# Fitting a minibinder around a loop histidine

A histidine on a loop of 6-carboxy-5,6,7,8-tetrahydropterin synthase offers a binder two things at once: a flat ring to lean on and nitrogens for hydrogen bonding. Our 81-residue minibinder starts out against that loop and the nearby strands. All structures and binding effects here are computed estimates that would need experiments to confirm them.

The target: MYEVRVEADFVAAHFLTDYHGKCERLHGHNYRVLAHAQGTELDEGGMLFDFGILKKALREVCAQLDHRNLNDFSFFNGNPSAERIAEFIFTEIKKLSPDCPLVAVDVYETPTSRARFYQENRLVLKS

The starting binder: QDLAGLTIPEFAELAERMINRREFDSYGDAVAAAIVQLQKNGYDAAAKDGEVGREIRALFAQIRRVWRRVDREDRLAALRQ

A model of the two together, with the target as the first chain:
Amino acid sequence: MYEVRVEADFVAAHFLTDYHGKCERLHGHNYRVLAHAQGTELDEGGMLFDFGILKKALREVCAQLDHRNLNDFSFFNGNPSAERIAEFIFTEIKKLSPDCPLVAVDVYETPTSRARFYQENRLVLKS
Amino acid sequence: QDLAGLTIPEFAELAERMINRREFDSYGDAVAAAIVQLQKNGYDAAAKDGEVGREIRALFAQIRRVWRRVDREDRLAALRQ
Repeated sequence: MYEVRVEADFVAAHFLTDYHGKCERLHGHNYRVLAHAQGTELDEGGMLFDFGILKKALREVCAQLDHRNLNDFSFFNGNPSAERIAEFIFTEIKKLSPDCPLVAVDVYETPTSRARFYQENRLVLKS
Repeated sequence: QDLAGLTIPEFAELAERMINRREFDSYGDAVAAAIVQLQKNGYDAAAKDGEVGREIRALFAQIRRVWRRVDREDRLAALRQ
């Protein structure tokens, strides 16, 4: 089993809403993002997946979010949590690189607070 | 408050004063305030190109520099207690 990992970051704003849906406080985070691909087969160059392609896809998705108000993104439906951000980034990387064996995206909202969106931890086995 | 009509360098000066006054709980919050304020004044805070993009990048670089200085000062002051 092989894994490759790439990382990027972005900074973005969002408003917190209370239980009644009122916009109450402005917040921002410098998000750190990790993307993980896994598999059992390497290509002719000995790579599971090209780091450059995966890193470019991750950076392009992060650039969509960078210096933005995340409440403006319909995907988040007013709740741009680290969990929803991780799901968004995973989804968008798969659109950009459908052949990437992407298994997880981590989003650190702070250095110590991480959310992960992932598919089930199944090994992709091709004999 | 009449923030309409401020130039981007004027936003940078205001942000520096607010950071010096410890008006933000975090670096992310200071950046978020600048993003929202730029949007209110018809700017794209994510702009990278042209004269406006250069000024916006300089604004965020200033916020980062000022934040780091203030954070260092606060950490040093805490060690003296």

The histidine is the target's H67, touched by binder I35 on helix 2 and F60 on helix 3. Helix 2 also meets target V11, A13, F15, L26, H27, G28, R68 and D72. Each trial mutates the best design so far and is compared with it.

## The histidine loop and helix 2

For predicted binding, is A45L+F60W an upgrade or a downgrade? A large upgrade, and it becomes the best design so far. The binder's loop residue L45 only grazes the target, while W60 rests on target H67 as the phenylalanine did.

The surroundings change more. Binder Y27 now touches target V11 and hydrogen-bonds to H67, and binder V31 reaches H67 too. Some contacts go, including the salt bridge from binder D44 to target R68. The broader tryptophan ring may help gather side chains around the histidine, though this trial cannot separate the two mutations.

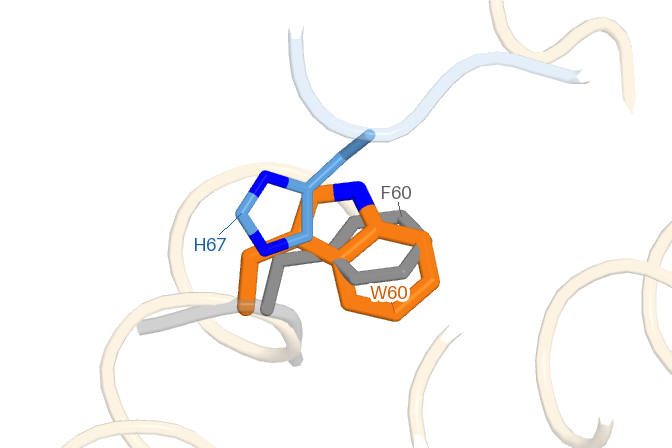
F60W beside target H67, with the old binder laid onto the new pose; the old side chain is gray, the new one orange and target residues blue. Here and below, any dashes link polar atoms that lie close in one sampled model; only those that persist from model to model count as bonds in the text.

Up, down or flat: predicted binding after D29V? Down. Binder D29 hydrogen-bonds to the backbone of target G28, which valine's hydrocarbon side chain cannot do. Binder A32 and I35 pick up contacts, but these apparently fail to repay the lost bond.

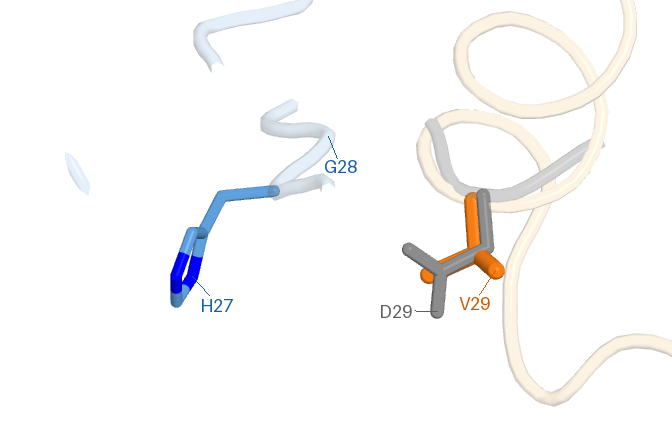
D29V with target H27 and G28.

Is the binder predicted to bind better with I35V? No, worse. Binder I35 lies against target R68, whereas valine, one carbon shorter, touches L26 and N69 instead. Arginine's long stem makes a useful packing surface, and isoleucine probably fits it better.

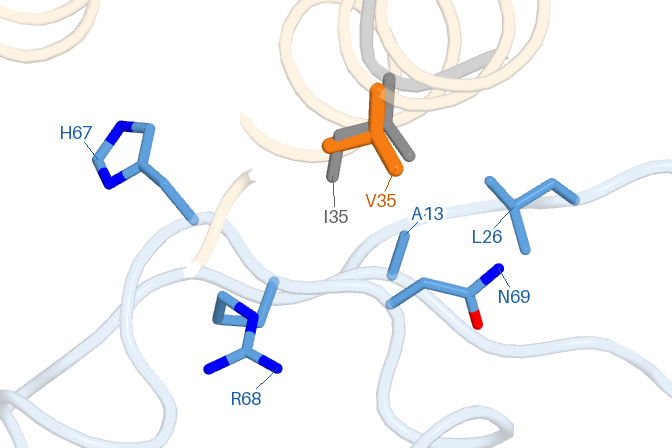
I35V with target A13, L26, H67, R68 and N69.

Is I35T+R64Q a predicted upgrade or downgrade? A large downgrade. Binder T35 touches target N69 but gives up R68, and on helix 3, Q64 loses the arginine's faint contact with target H67. Threonine is both shorter and more polar than isoleucine, which could extend the previous result, although R64Q may share the cost.

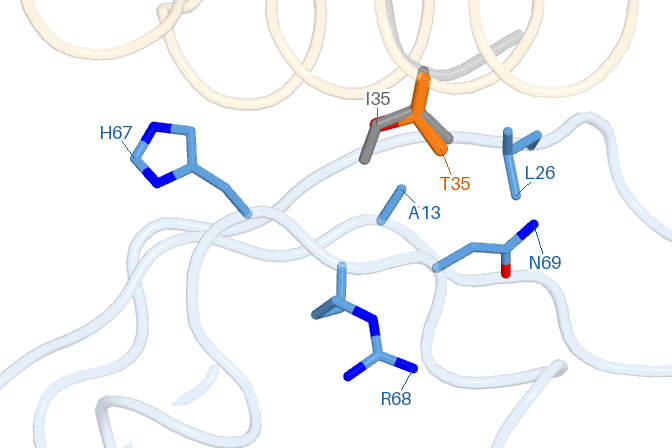
I35T with target A13, L26, H67, R68 and N69.

Where does predicted binding go after W60I: up, down or nowhere? Far down. Isoleucine still touches target H67, and binder I35 joins it there, but Y27's hydrogen bond and V31's contact with the histidine disappear. This single mutation suggests that a greasy side chain is not enough: tryptophan seems to support its neighbors' contacts as well.

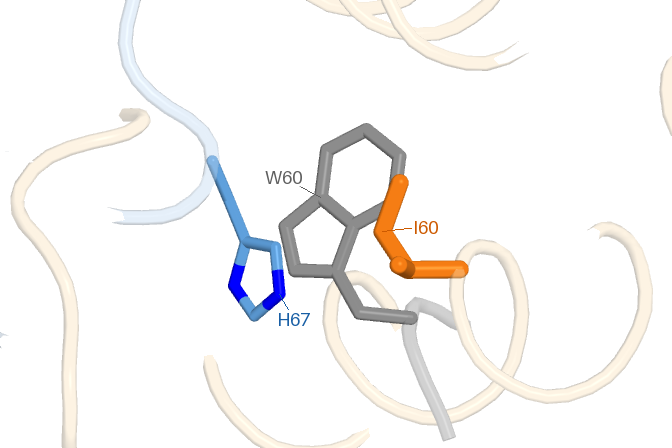
W60I beside target H67.

## From the strands to the binder's loop

Does G28A improve the binder's predicted grip? Yes, and it is carried forward. The binder's glycine only brushes target V11, G28, H29 and N30, while alanine settles against target G28 and H29. Its methyl group plausibly fills a small gap, and alanine also favors a helix more than glycine does.

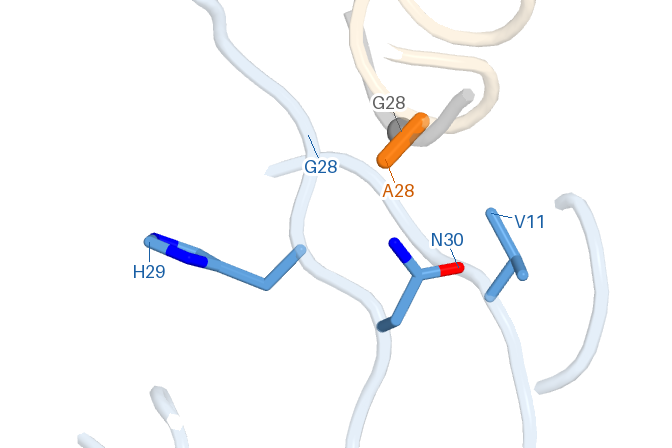
Binder G28A with target V11, G28, H29 and N30.

Upgrade or downgrade for predicted binding: V31P+A32T+I35N+L45V? A large downgrade, with no reliable placement of the binder. Before the change, binder V31 touches target V11 and H67, A32 touches H27, and I35 touches R68. Proline can disrupt a helix and the other two helix mutations add polarity to this face, but no single cause can be picked out.

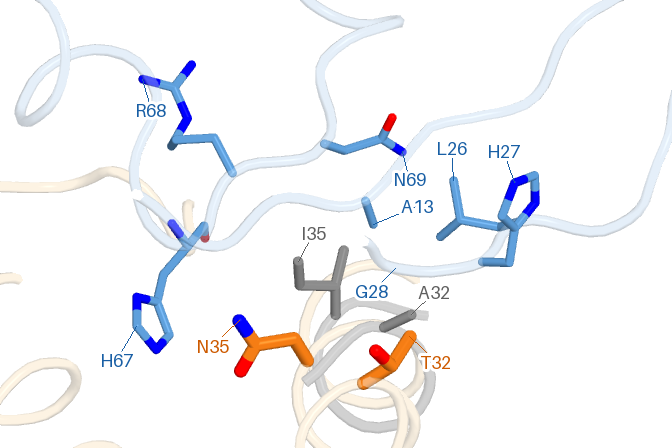
A32T and I35N laid onto the earlier design's pose, with target A13, L26, H27, G28, H67, R68 and N69.

Is predicted binding up, down or flat after I35L+L45R+A46V+W60L? Sharply down, and the pose is too uncertain to read contacts from. The binder loses its ring against target H67, reshapes its contact with R68 and puts a positive charge near that arginine. Losing tryptophan is a plausible contributor, given W60I.

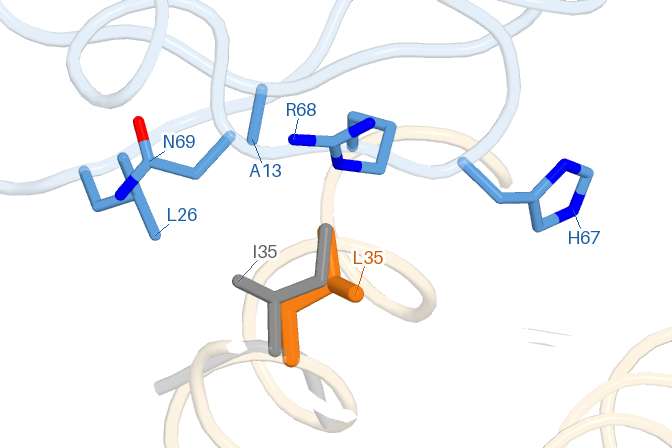
I35L with target A13, L26, H67, R68 and N69.

## The far end of helix 2

Should the binder hold the target better with A33K+V36L+Q62K+A78R? Yes, says the prediction, and all four join the best design so far. Only binder position 36 steadily touches the target, meeting L26 both before and after, while binder I35 gains a contact with target N69. Leucine's longer reach may suit L26, but the three new positive charges could also matter, and the contacts do not settle which.

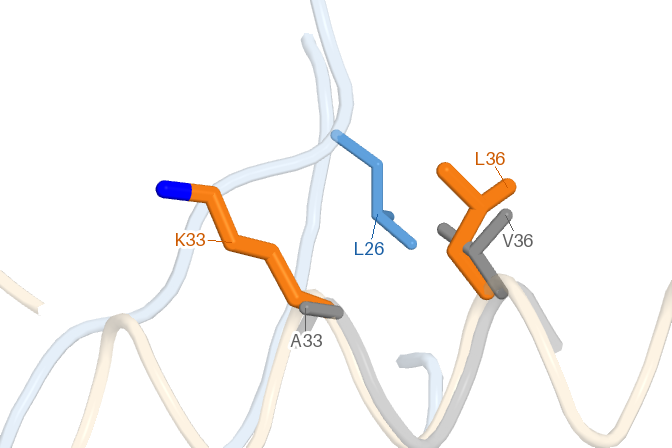
V36L and A33K with target L26.

In the prediction, is L36V+Y43R+L45P+W60F an upgrade or a downgrade? A large downgrade. Binder V36 touches target F15 and L26, R43 makes no lasting contact, and P45 skims H67. F60 still meets H67, yet binder Y27 and V31 lose the contacts they gained in the first trial. That echoes W60I and suggests phenylalanine is also too small, though four mutations share this result.

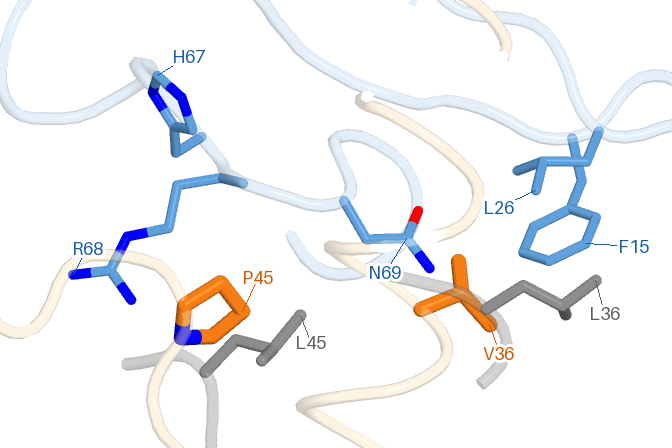
L36V and L45P with target F15, L26, H67, R68 and N69.

Which way does predicted binding move after L36N+Q39K? A long way down. Binder Q39 hydrogen-bonds to target N69 and D72, and lysine trades those bonds for a salt bridge to D72 alone. Binder N36 still touches target L26, but now sets a polar amide against a hydrocarbon. Either change could be costly, and a new salt bridge does not guarantee a better design.

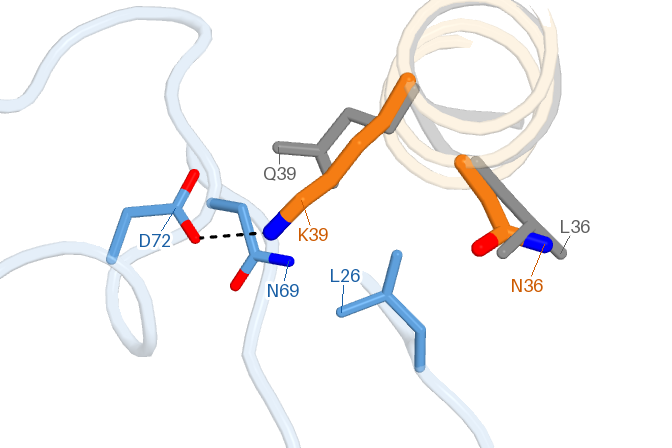
Q39K and L36N with target L26, N69 and D72.

## Between the strands and the histidine

Is binding predicted to be better with A28H+V31S+I35L+W60H? No, much worse, and the model cannot place the binder confidently. Histidine at binder position 28 may crowd target G28 and H29, while the other three mutations all alter side chains touching target H67. Their separate effects are unknown.

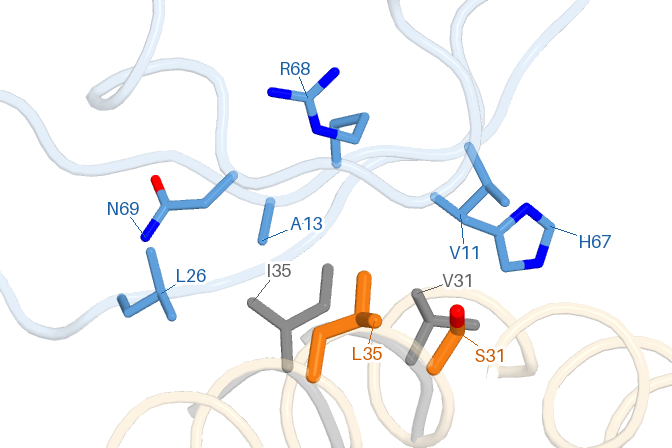
I35L and V31S laid onto the earlier design's pose, with target V11, A13, L26, H67, R68 and N69.

Does V31I+A32S+Q39K+A46Q make a predicted upgrade or downgrade? A large downgrade, again without a trustworthy pose. The binder adds bulk beside target V11 and H67, adds a hydroxyl beside H27, and replaces the glutamine that bonds to N69 and D72. Q39K has now appeared in two poorer designs, but never alone.

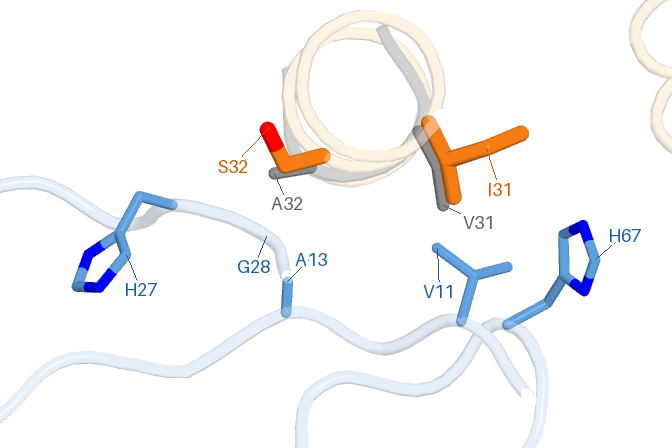
A32S and V31I with target V11, A13, H27, G28 and H67.

Up, down or flat for predicted binding after Y27V+A28S? Far down. Binder Y27 touches target V11 and H67 and hydrogen-bonds to the latter, whereas valine just grazes target N30. Binder S28 keeps alanine's contacts and adds a hydrogen bond to the target's G28 backbone, so the missing tyrosine looks the likelier cause.

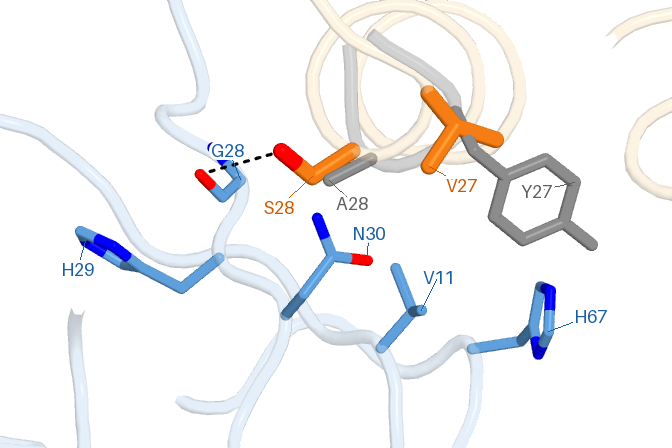
A28S and Y27V with target V11, G28, H29, N30 and H67.

Does the binder fare better in the prediction with Y27F+A28R? No, far worse, with no dependable pose. Phenylalanine keeps the binder's ring but lacks the hydroxyl that can bond to target H67. Arginine is also very large for the spot beside target G28 and H29, so this is no clean test of the hydroxyl.

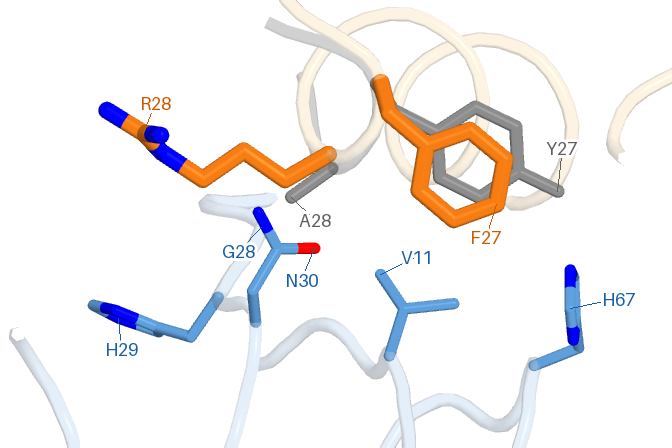
A28R and Y27F with target V11, G28, H29, N30 and H67.

## The loop beside the arginine

For predicted binding, is L45V an upgrade or a downgrade? Neither: it is a sideways move, and leucine stays. Binder L45 only skims target R68, and as valine loses that touch, binder A46 settles against the arginine. This tolerance suggests the first trial's gain owes more to F60W.

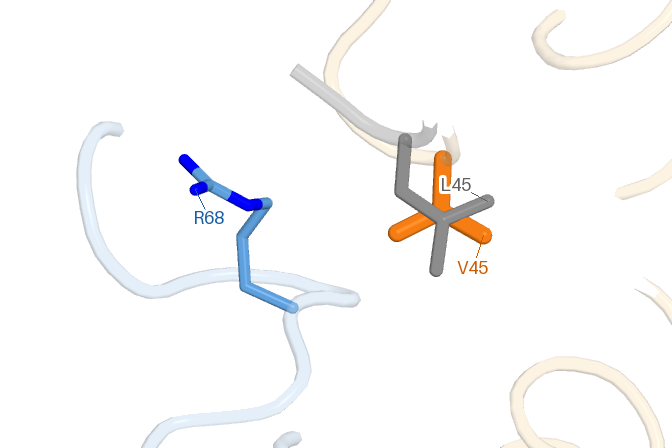
L45V beside target R68.

## What this target wants

The best design overall carries G28A+A33K+V36L+A45L+F60W+Q62K+A78R. It has a confidently modelled interface and is predicted to bind far better than the start.

Its sequence: QDLAGLTIPEFAELAERMINRREFDSYADAVAKAILQLQKNGYDLAAKDGEVGREIRALWAKIRRVWRRVDREDRLARLRQ

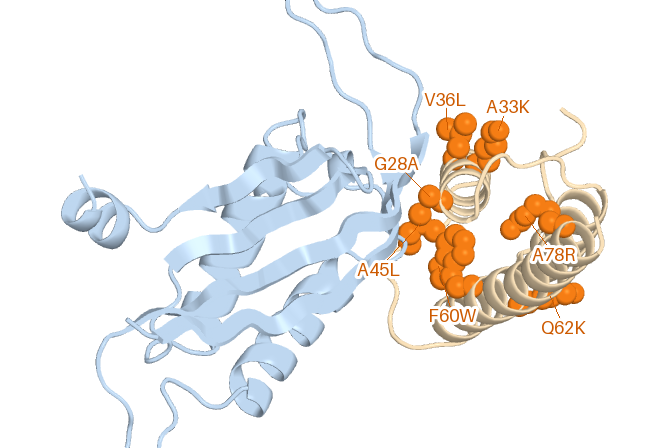
The final complex, target pale blue and binder pale orange, with side chains that differ from the start as orange spheres.

The predictions favor surrounding target H67 with tryptophan at binder position 60, a hydrogen-bonding tyrosine at 27 and valine at 31, the last two also covering target V11. They favor isoleucine at 35 against target H67, R68 and N69, alanine at 28 against G28 and H29, and aspartate over valine at 29.

With less certainty, since these are never changed alone, they favor alanine at binder position 32 beside target H27, leucine at 36 against L26, and glutamine at 39 for N69 and D72. Position 45 accepts either leucine or valine.

Above all, the predictions argue against shrinking binder W60 or I35. Mixed variants also counsel against replacing Y27, putting bulk at 28, or making the greasy face of helix 2 polar.